# A minibinder interface on an archaeal nucleotidyl transferase domain

The starting design was an 87-residue minibinder directed at a polymerase nucleotidyl transferase domain-containing protein from an unclassified Candidatus Bathyarchaeota archaeon. All structures and binding outcomes described here are computational predictions, and none comes from an assay.

Target sequence: MSERIEVTYEEERWDLLRALRGEAASLMRPLVSIHVDCIAYGSLARGDVKPTSDVDIFIPNPPVPELVEAALEREGVKASEREIVQATPGYAAKGYIYTKERQGYSFPLVSLLPAERDFYSFAGSIYLKQLEADLRVPGVDKRLMLIEPTKRGHVESPIAGREGEVARLLGVDLRIVRERVRTLERRRSVGRTGVYLKYSLEPTEGFGEALHRLSLHRPAVRKRLG

Starting binder sequence: ETFEWDEAPEAARAYARKFAEYTESEIEPFRRIQEGDRTLYAFKATLEDDGEEKEIYNLVDAEGINIMQFYIDEDGELVYLFPEDDQ

The predicted pose of the binder on its target:
């Protein structure tokens, strides 16, 4: 039995979406101004935001981190914390720049594998121009529901048993869709989760020097450097 | 129940060897687990982490697909590792 559900957004939700997208645009403009591509993804891209939604700006092909930080500083974007995170020993190490609670930037510090890139298309992603044009895109949320925008809100439906259809709709490899389903189903069945490596940078410390130092005695970090 | 490497399917062993090479870890069989009608193979990888050793457990199926990764914290609790947090 299909569980296709139409959701109509109340004005409060449209107001929230506009507010969060306004914040996202403010974070994206410094990067776009120096011709660095960046995306808003997840509920921001799909439109199904909640009061607890993050405003995360991802930079898929970042320049050297110093250039990112310089662009932010020039436009008055203040960082409250910077981190390097490697979720699992085999996953890409990523840099994070937080500007406030639930808001900031992330970018790979090494080349991403295809599956690592496809996550953003699976969740839904948009560029600044699309965000400013009030576009919303389909994507899959953490409940494994396909969210398809409509004029009044969205339609949501389970993706279980429909992986091929979802892969074609989102332009993602079928193997990646199946992997995401497996991962999210397992994640919901376990208690505690964590990361392999999480390092908070000192205020004057650079991402490059920190990553280099972390890699000296951590082969799992070093092997992804290339 | 424990197992010897030659009791695991080639695909599971291949995954373990690639993981060990990739992380420069020492690996050893940990548990063979029957889950319904399929068998899963857990192995323990000992990785160098800044002058200390970390033990990361990997659970793989007969086709060499990684099902999950975890470590055991200082209180004996399992802490699961997943690729990039989505949403």
């Amino acid at each position: 039995m299909s569980e296709r559900i139409e959701v109509t957004y109340e004005e409060e939700r449209w107001d929230l979406l506009r507010a969060l997208r306004g914040e996202a645009a403010s974070l994206m403009r410094p990067l776009v101004s120096i011709h660095v591509d960046c995306i808003a993804y997840g509920s921001l891209a799909r439109g199904d935001v909640k009061p607890t939604s993050d405003v995360d700006i991802f930079i898929p092909n970042p320049p050297v981190p110093e250039l990112v930080e310089a662009a932010l500083e020039r436009e008055g974007v203040k960082a409250s914390e910077r981190e390097i995170v490697q979720a699992t020993p085999g996953y890409a190490a990523k840099g994070y720049i937080y500007t406030k609670e639930r808001q900031g930037y992330s970018f790979p510090l090494v080349s991403l594998l295809p599956a690592e890139r496809d996550f953003y298309s699976f969740a839904g992603s948009i560029y600044l121009k699309q965000l400013e044009a009030d576009l919303r895109v389909p994507g899959v949320d953490k409940r494994l529901m396909l969210i398809e925008p409509t004029k009044r809100g969205h339609v949501e439906s389970p993706i279980a048993g429909r992986e091929g259809e979802v892969a074609r709709l989102l332009g993602v490899d079928l193997r990646i869709v199946r992997e995401r389903v497996r991962t999210l189903e397992r994640r919901r069945s376990v208690g505690r989760t964590g990361v392999y490596l999480k390092y908070s940078l000192e205020p004057t410390e650079g991402f490059g020097e920190a990553l280099h130092r972390l890699s000296l005695h951590r082969p799992a970090v070093r092997k992804r450097l290339g | 129940e424990t197992f010897e490497w030659d009791e695991a399917p080639e695909a599971a062993r291949a995954y373990a060897r690639k993981f060990a090479e990739y992380t420069e870890s020492e690996i050893e069989p940990f548990r063979r687990i029957q889950e319904g009608d399929r068998t899963l193979y857990a192995f323990k990888a000992t990785l160098e982490d800044d002058g200390e050793e970390k033990e990361i457990y990997n659970l793989v199926d007969a086709e060499g697909i990684n099902i999950m990764q975890f470590y055991i914290d200082e209180d004996g609790e399992l802490v699961y590792l997943f690729p990039e947090d989505d949403q």

The binder's fifth strand lay along a target loop, with Y80 forming backbone hydrogen bonds to target R192 and G194. Binder I67, M68 and F82 rested against an arginine-rich target helix, while F19, L47 and I56 gathered around target P89. At the periphery, binder E24, D49 and D50 formed salt bridges with the basic stretch from target R218 to K223.

## The fifth strand and the peripheral loops

For the first variant, V79F/L81F, predicted binding suffered. Binder V79 had touched target T193, and F79 added R192 and G194. Binder L81 had lain against target G194, V195 and Y196, whereas F81 gave up G194 and reached T88 and P89. The rings touched more of the target without benefit, perhaps because their bulk suited the closely paired strand poorly.

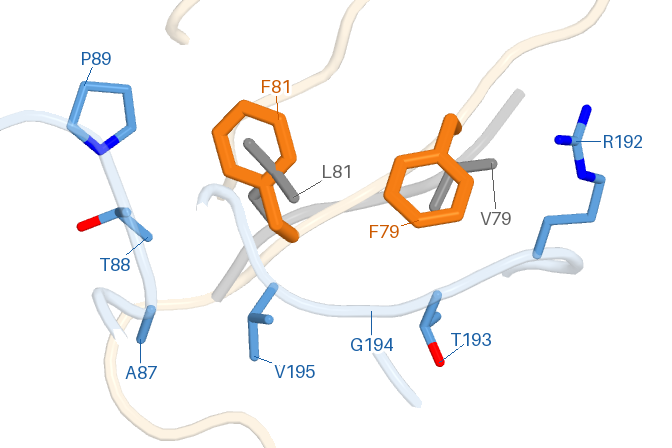
V79F/L81F beside target T88, P89 and R192 to V195, with old side chains in gray, new ones in orange and target residues in blue. Each close-up shows one of several predicted models, with close polar atoms joined by dashes; some don't hold up in repeat predictions, and the text doesn't count them.

The effect of I65E/L81K/D86E on predicted binding was severely detrimental. No reliable bound arrangement emerged, so the new contacts could not be read. Binder I65 had only grazed target R182, and D86 had paired with target R180. Placing a charge at 81, where leucine had covered target V195 and Y196, was a plausible cause, though not an isolated one.

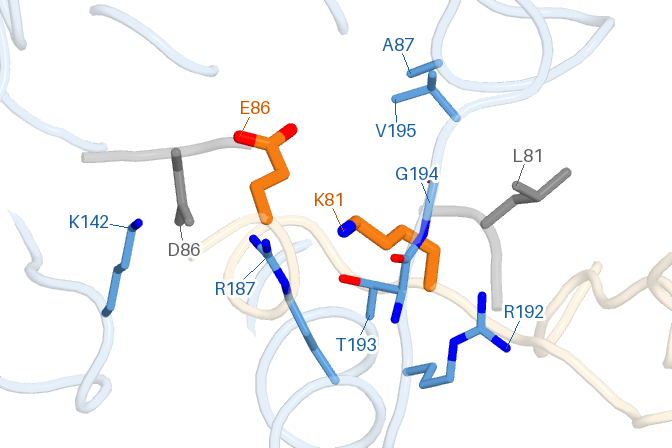
L81K and D86E, laid onto the earlier design's pose, near target K142, R187, G194 and V195.

E24W/G51L weakened modelled binding to the target. Binder L51 found target H217, where glycine had made no stable contact. W24 stayed against target P219 but forfeited the glutamate's salt bridges to R222 and K223, suggesting that added nonpolar surface did not repay the lost charge pairing.

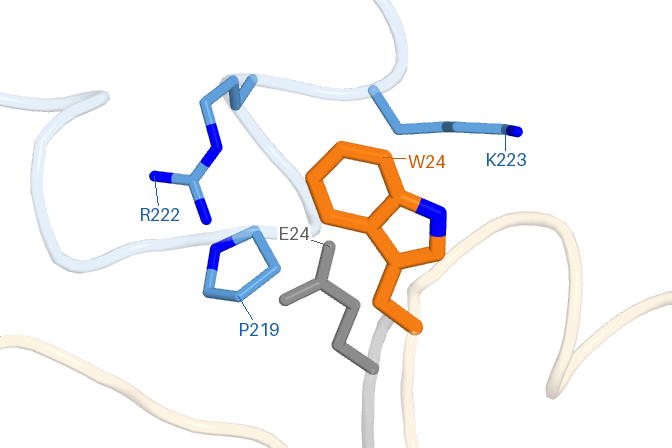
E24W beside target P219, R222 and K223.

## The arginine-rich helix and the T88 loop

With I65F/Q69I/F82D, predicted binding improved, and this variant became the best design so far. Binder F65 spread across target R175, R178, E179 and R182, a surface that isoleucine had scarcely reached. Such long side chains offer methylene groups on which a ring can lie. Binder I69 settled against target T88, which glutamine had only brushed. At binder position 82, aspartate exchanged the phenylalanine's broad packing, from target T183 to T193, for salt bridges to R180 and R187. The three contributions could not be separated.

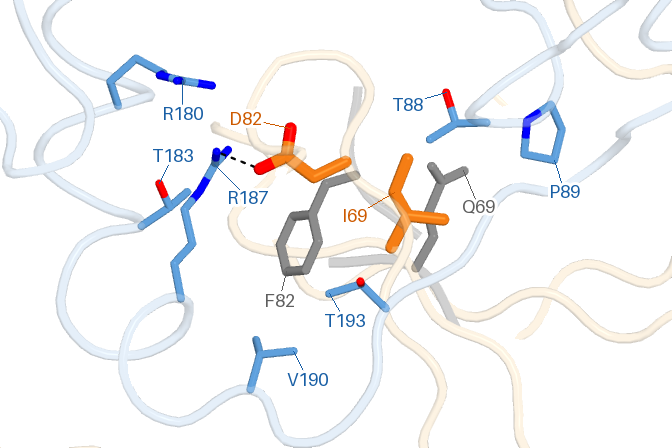
F82D and Q69I with target T88, P89, R180, T183, R187, V190 and T193.

## The surfaces around target Y196 and R218

The computed effect of D49Y/D50H/I69F on binding was unfavorable. Both binder aspartates had formed salt bridges with target R218. D49 had also hydrogen-bonded to target Y196, and D50 to the backbone of H217. Y49 merely leaned on target Y196, and H50 made only glancing contacts. Binder F69 added target P89 to T88, which apparently did not offset the polar losses.

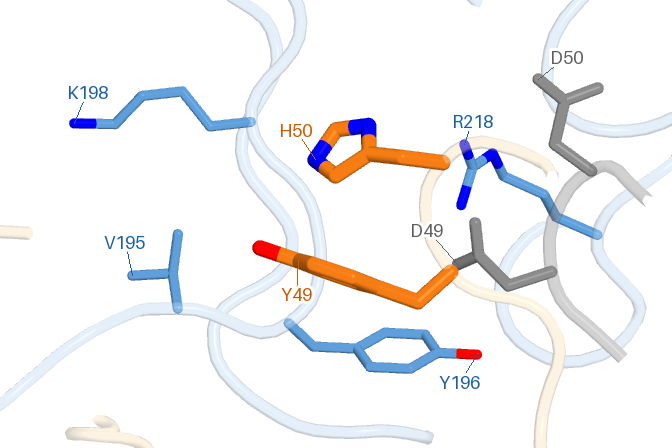
D49Y and D50H near target Y196, K198 and R218, with the old binder laid onto the new pose.

L47Y/D49E/L81T greatly weakened predicted binding. Binder Y47 lost the leucine's contact with target P89, and E49 kept the salt bridge to target R218 but not the hydrogen bond to Y196. Binder T81 formed hydrogen bonds to target T88 and R187, yet retained only V195 of its former packing partners. The new polar bonds may have been poor substitutes for nonpolar cover.

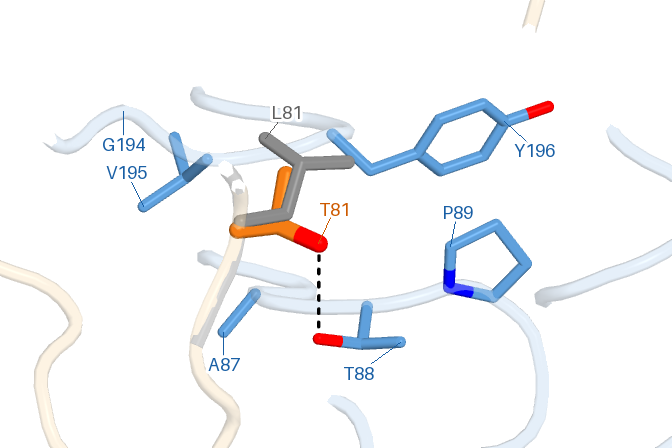
L81T among target T88, P89, G194, V195 and Y196.

In the case of N66H/L81V, modelled binding suffered badly. Binder H66, like the asparagine, hardly touched target E179 and T183. Binder V81 kept target G194 and V195 and gained T88, but no longer reached Y196. This hinted that length mattered at 81 as well as hydrophobicity, although the salt bridge from binder E63 to target R178 also disappeared.

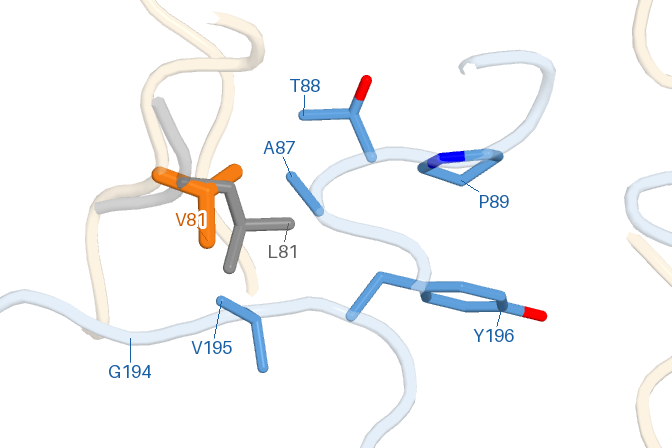
L81V with target T88, G194, V195 and Y196.

The effect of F19M/L59R/L81R on predicted binding was strongly adverse, and no dependable pose was obtained. The binder residues replaced had rested on target P89, on R186 and on G194 to Y196, respectively. Two new arginines facing an already basic surface may have been repelled, besides removing leucine packing.

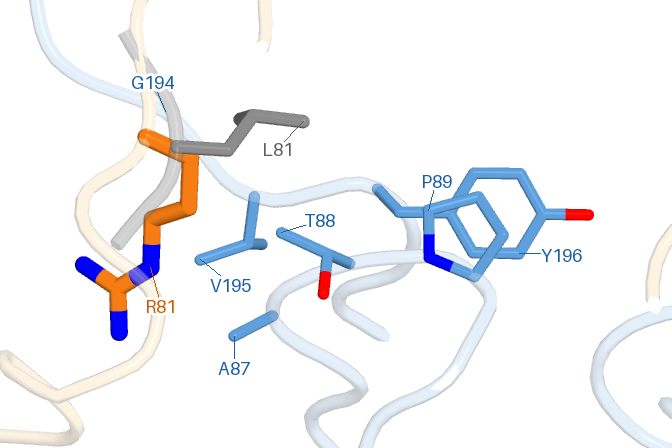
L81R near target T88, P89 and G194 to Y196.

E48W/D61N sharply reduced computed binding. Binder E48 had lain against target P219, which tryptophan only skimmed, and the neutral N61 lost the aspartate's salt bridge to target R182. Binder E63 also parted from target R178, and T23 from P89 and A220, so the disturbance seemed to extend beyond the mutated sites.

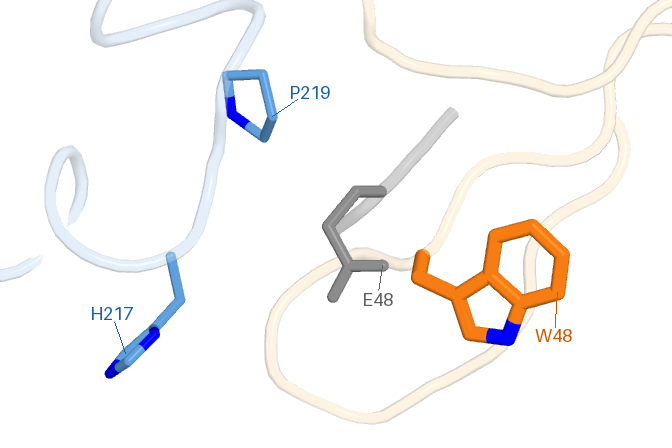
E48W beside target H217 and P219.

With R38N/L81S, predicted binding deteriorated markedly, again without a trustworthy pose. Binder R38 had donated a hydrogen bond to the backbone of target R182, probably beyond the reach of asparagine. Serine at binder position 81 offered little with which to cover target V195 and Y196.

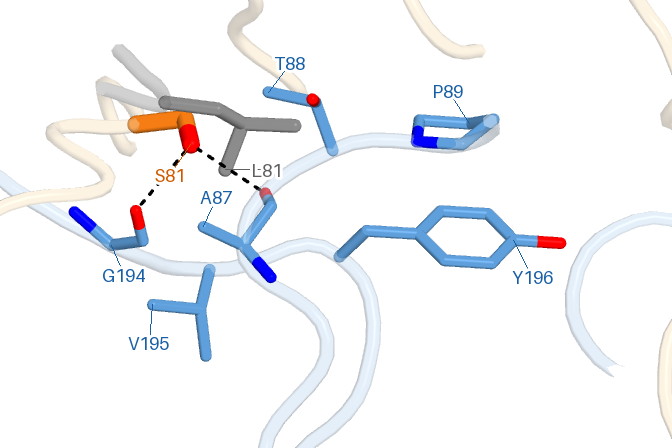
L81S near target T88, P89 and G194 to Y196.

## The rim and the segment from target R186 to G194

The effect of Y22L/L78P on predicted binding was favorable, and both mutations were carried forward. Binder position 22 remained marginal, brushing target K223 before and P219, A220 and K223 afterwards. Position 78 grazed target R192 in both designs. Binder M68 gained contact with target V190, but the contacts did not clearly explain the improvement.

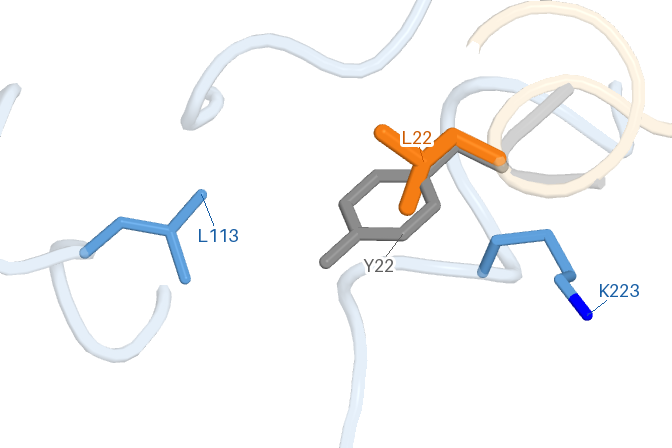
Y22L with target L113 and K223.

M68L/D82I/E84P strengthened modelled binding and gave the next best design so far. Binder L68 added target R187 to the methionine's contacts with R186 and V190. Binder I82 gave up a salt bridge to target R187, packing instead against R187, V190 and T193 and forming a backbone hydrogen bond with G194. Binder P84 made only light contacts, where glutamate had made no lasting ones. Since position 82 had now changed from aromatic to acidic to aliphatic, in two variants that each improved, the earlier gain probably did not require the charge.

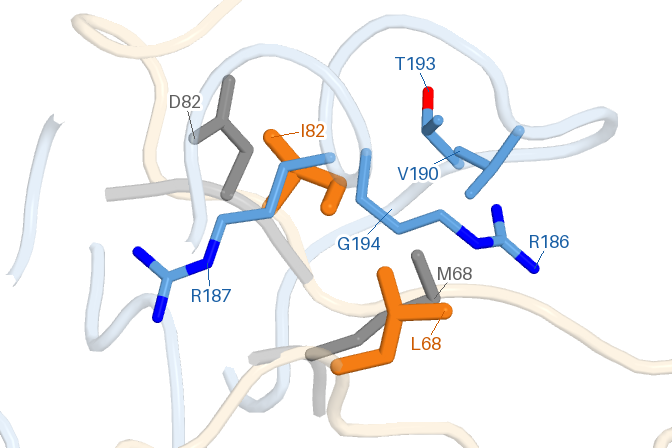
D82I and M68L against target R186, R187, V190, T193 and G194.

## The second, fourth and fifth strands and adjoining loops

As for D49Y/F65D/Y80W, predicted binding declined. Binder W80 preserved the backbone pairing and extended from target V190 to T183, R186 and R187. However, Y49 lost both the hydrogen bond to target Y196 and the salt bridge to R218. Binder D65 made no stable contact despite the nearby target arginines, which suggested that this site valued a ring over a complementary charge.

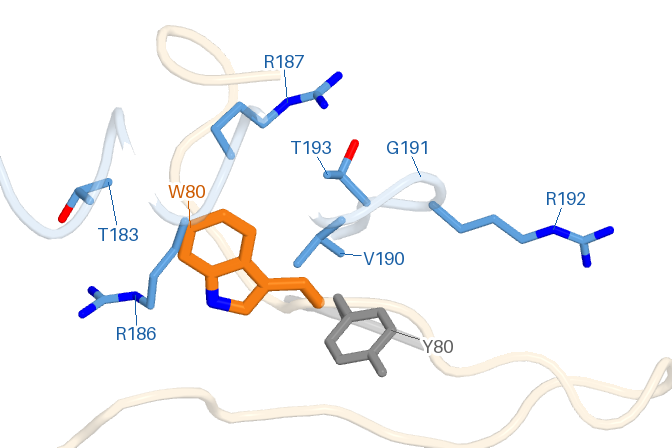
Y80W with target T183, R186, R187, V190 and R192.

The modelled effect of F19V/D49Q/E63D on binding was detrimental. Binder V19 fell short of target P89, on which phenylalanine had rested. Q49 kept the hydrogen bond to target Y196 but, being neutral, lost the salt bridge to R218. Binder D63 preserved the salt bridges to target R178 and R182, making the other two mutations likelier causes.

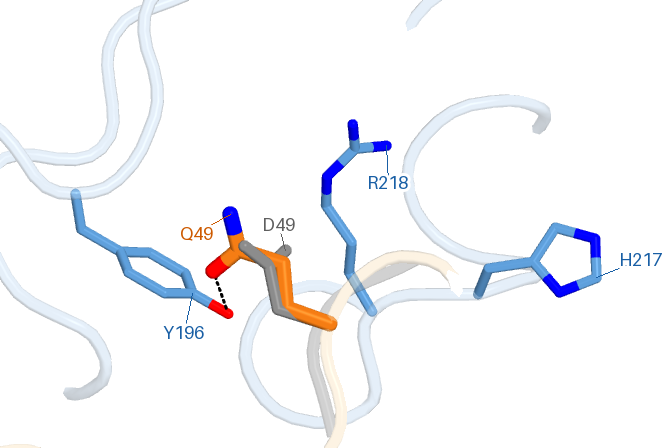
D49Q beside target Y196, H217 and R218.

D50W/I67Y/I69N weakened predicted binding substantially. Binder W50 touched target H217 but lost the backbone bond to it and the salt bridge to R218. Y67 added target R182 to R186 while losing a backbone hydrogen bond to R187, and N69 largely withdrew from target T88. Each mutation removed an interaction, so the loss may have been cumulative.

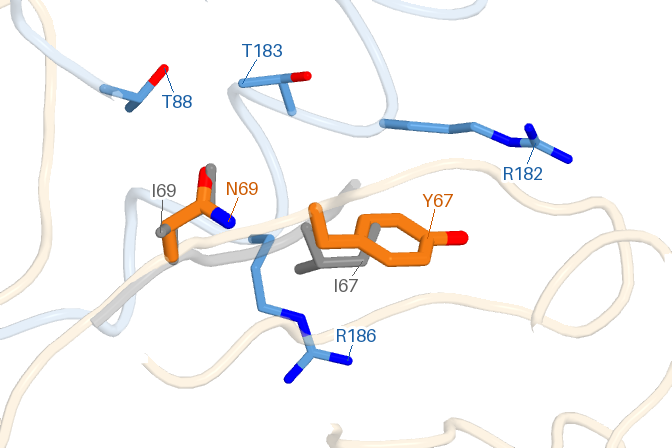
I67Y and I69N near target T88, R182, T183 and R186.

With E77H/Y80F, predicted binding was essentially unaffected, and the variant was not retained. Binder position 77 remained barely in contact with target R192. F80 kept the tyrosine's packing on target V190 and its backbone bonds to R192 and G194, suggesting that the hydroxyl was dispensable.

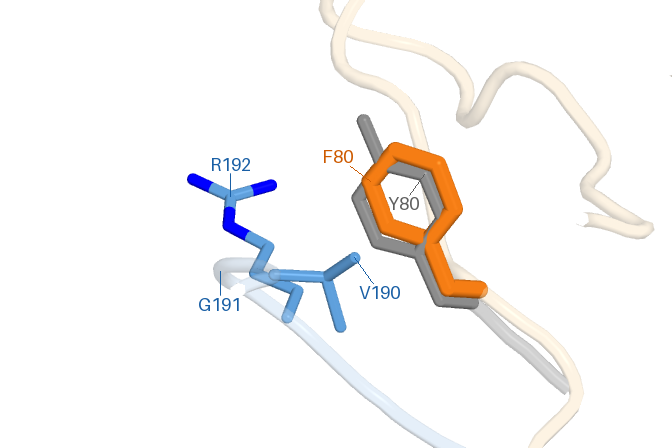
Y80F with target V190, G191 and R192.

## The interface as a whole

The best design overall carried Y22L/I65F/M68L/Q69I/L78P/F82I/E84P. Its interface was modelled with confidence, and its predicted binding was far better than that of the starting design.

Final binder sequence: ETFEWDEAPEAARAYARKFAELTESEIEPFRRIQEGDRTLYAFKATLEDDGEEKEIYNLVDAEGFNILIFYIDEDGEPVYLIPPDDQ

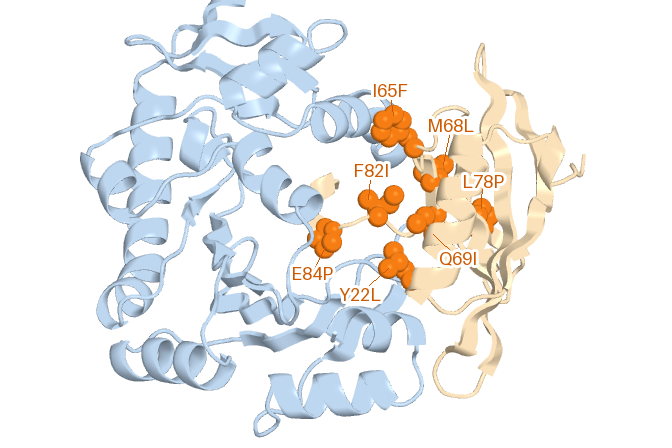
The final complex, with the target in pale blue, the binder in pale orange and side chains that differ from the start as orange spheres.

Because mutations were always tested together, the preferences of individual positions remained inferences. The predictions favored a binder strand paired with target R192 and G194, bearing tyrosine or phenylalanine at 80 and leucine at 81 against target V195 and Y196. Every variant that replaced L81 fared worse, most severely when the replacement was smaller or charged. Along the target's arginine-rich helix, the predictions favored nonpolar binder side chains: a ring at 65 and aliphatic residues at 67, 68 and 82. Target T88 and P89 were best served by binder I69, F19 and L47.

Around this core, the predictions favored binder acids: D49 and D50 for target R218, and D61 and an acid at 63 for target R182 and R178. Aspartate suited 49 particularly, engaging both target Y196 and R218. They disfavored positive charge in place of the interface leucines, shortening the side chains that reached target P89 or Y196, and exchanging peripheral acids for bulky aromatic residues.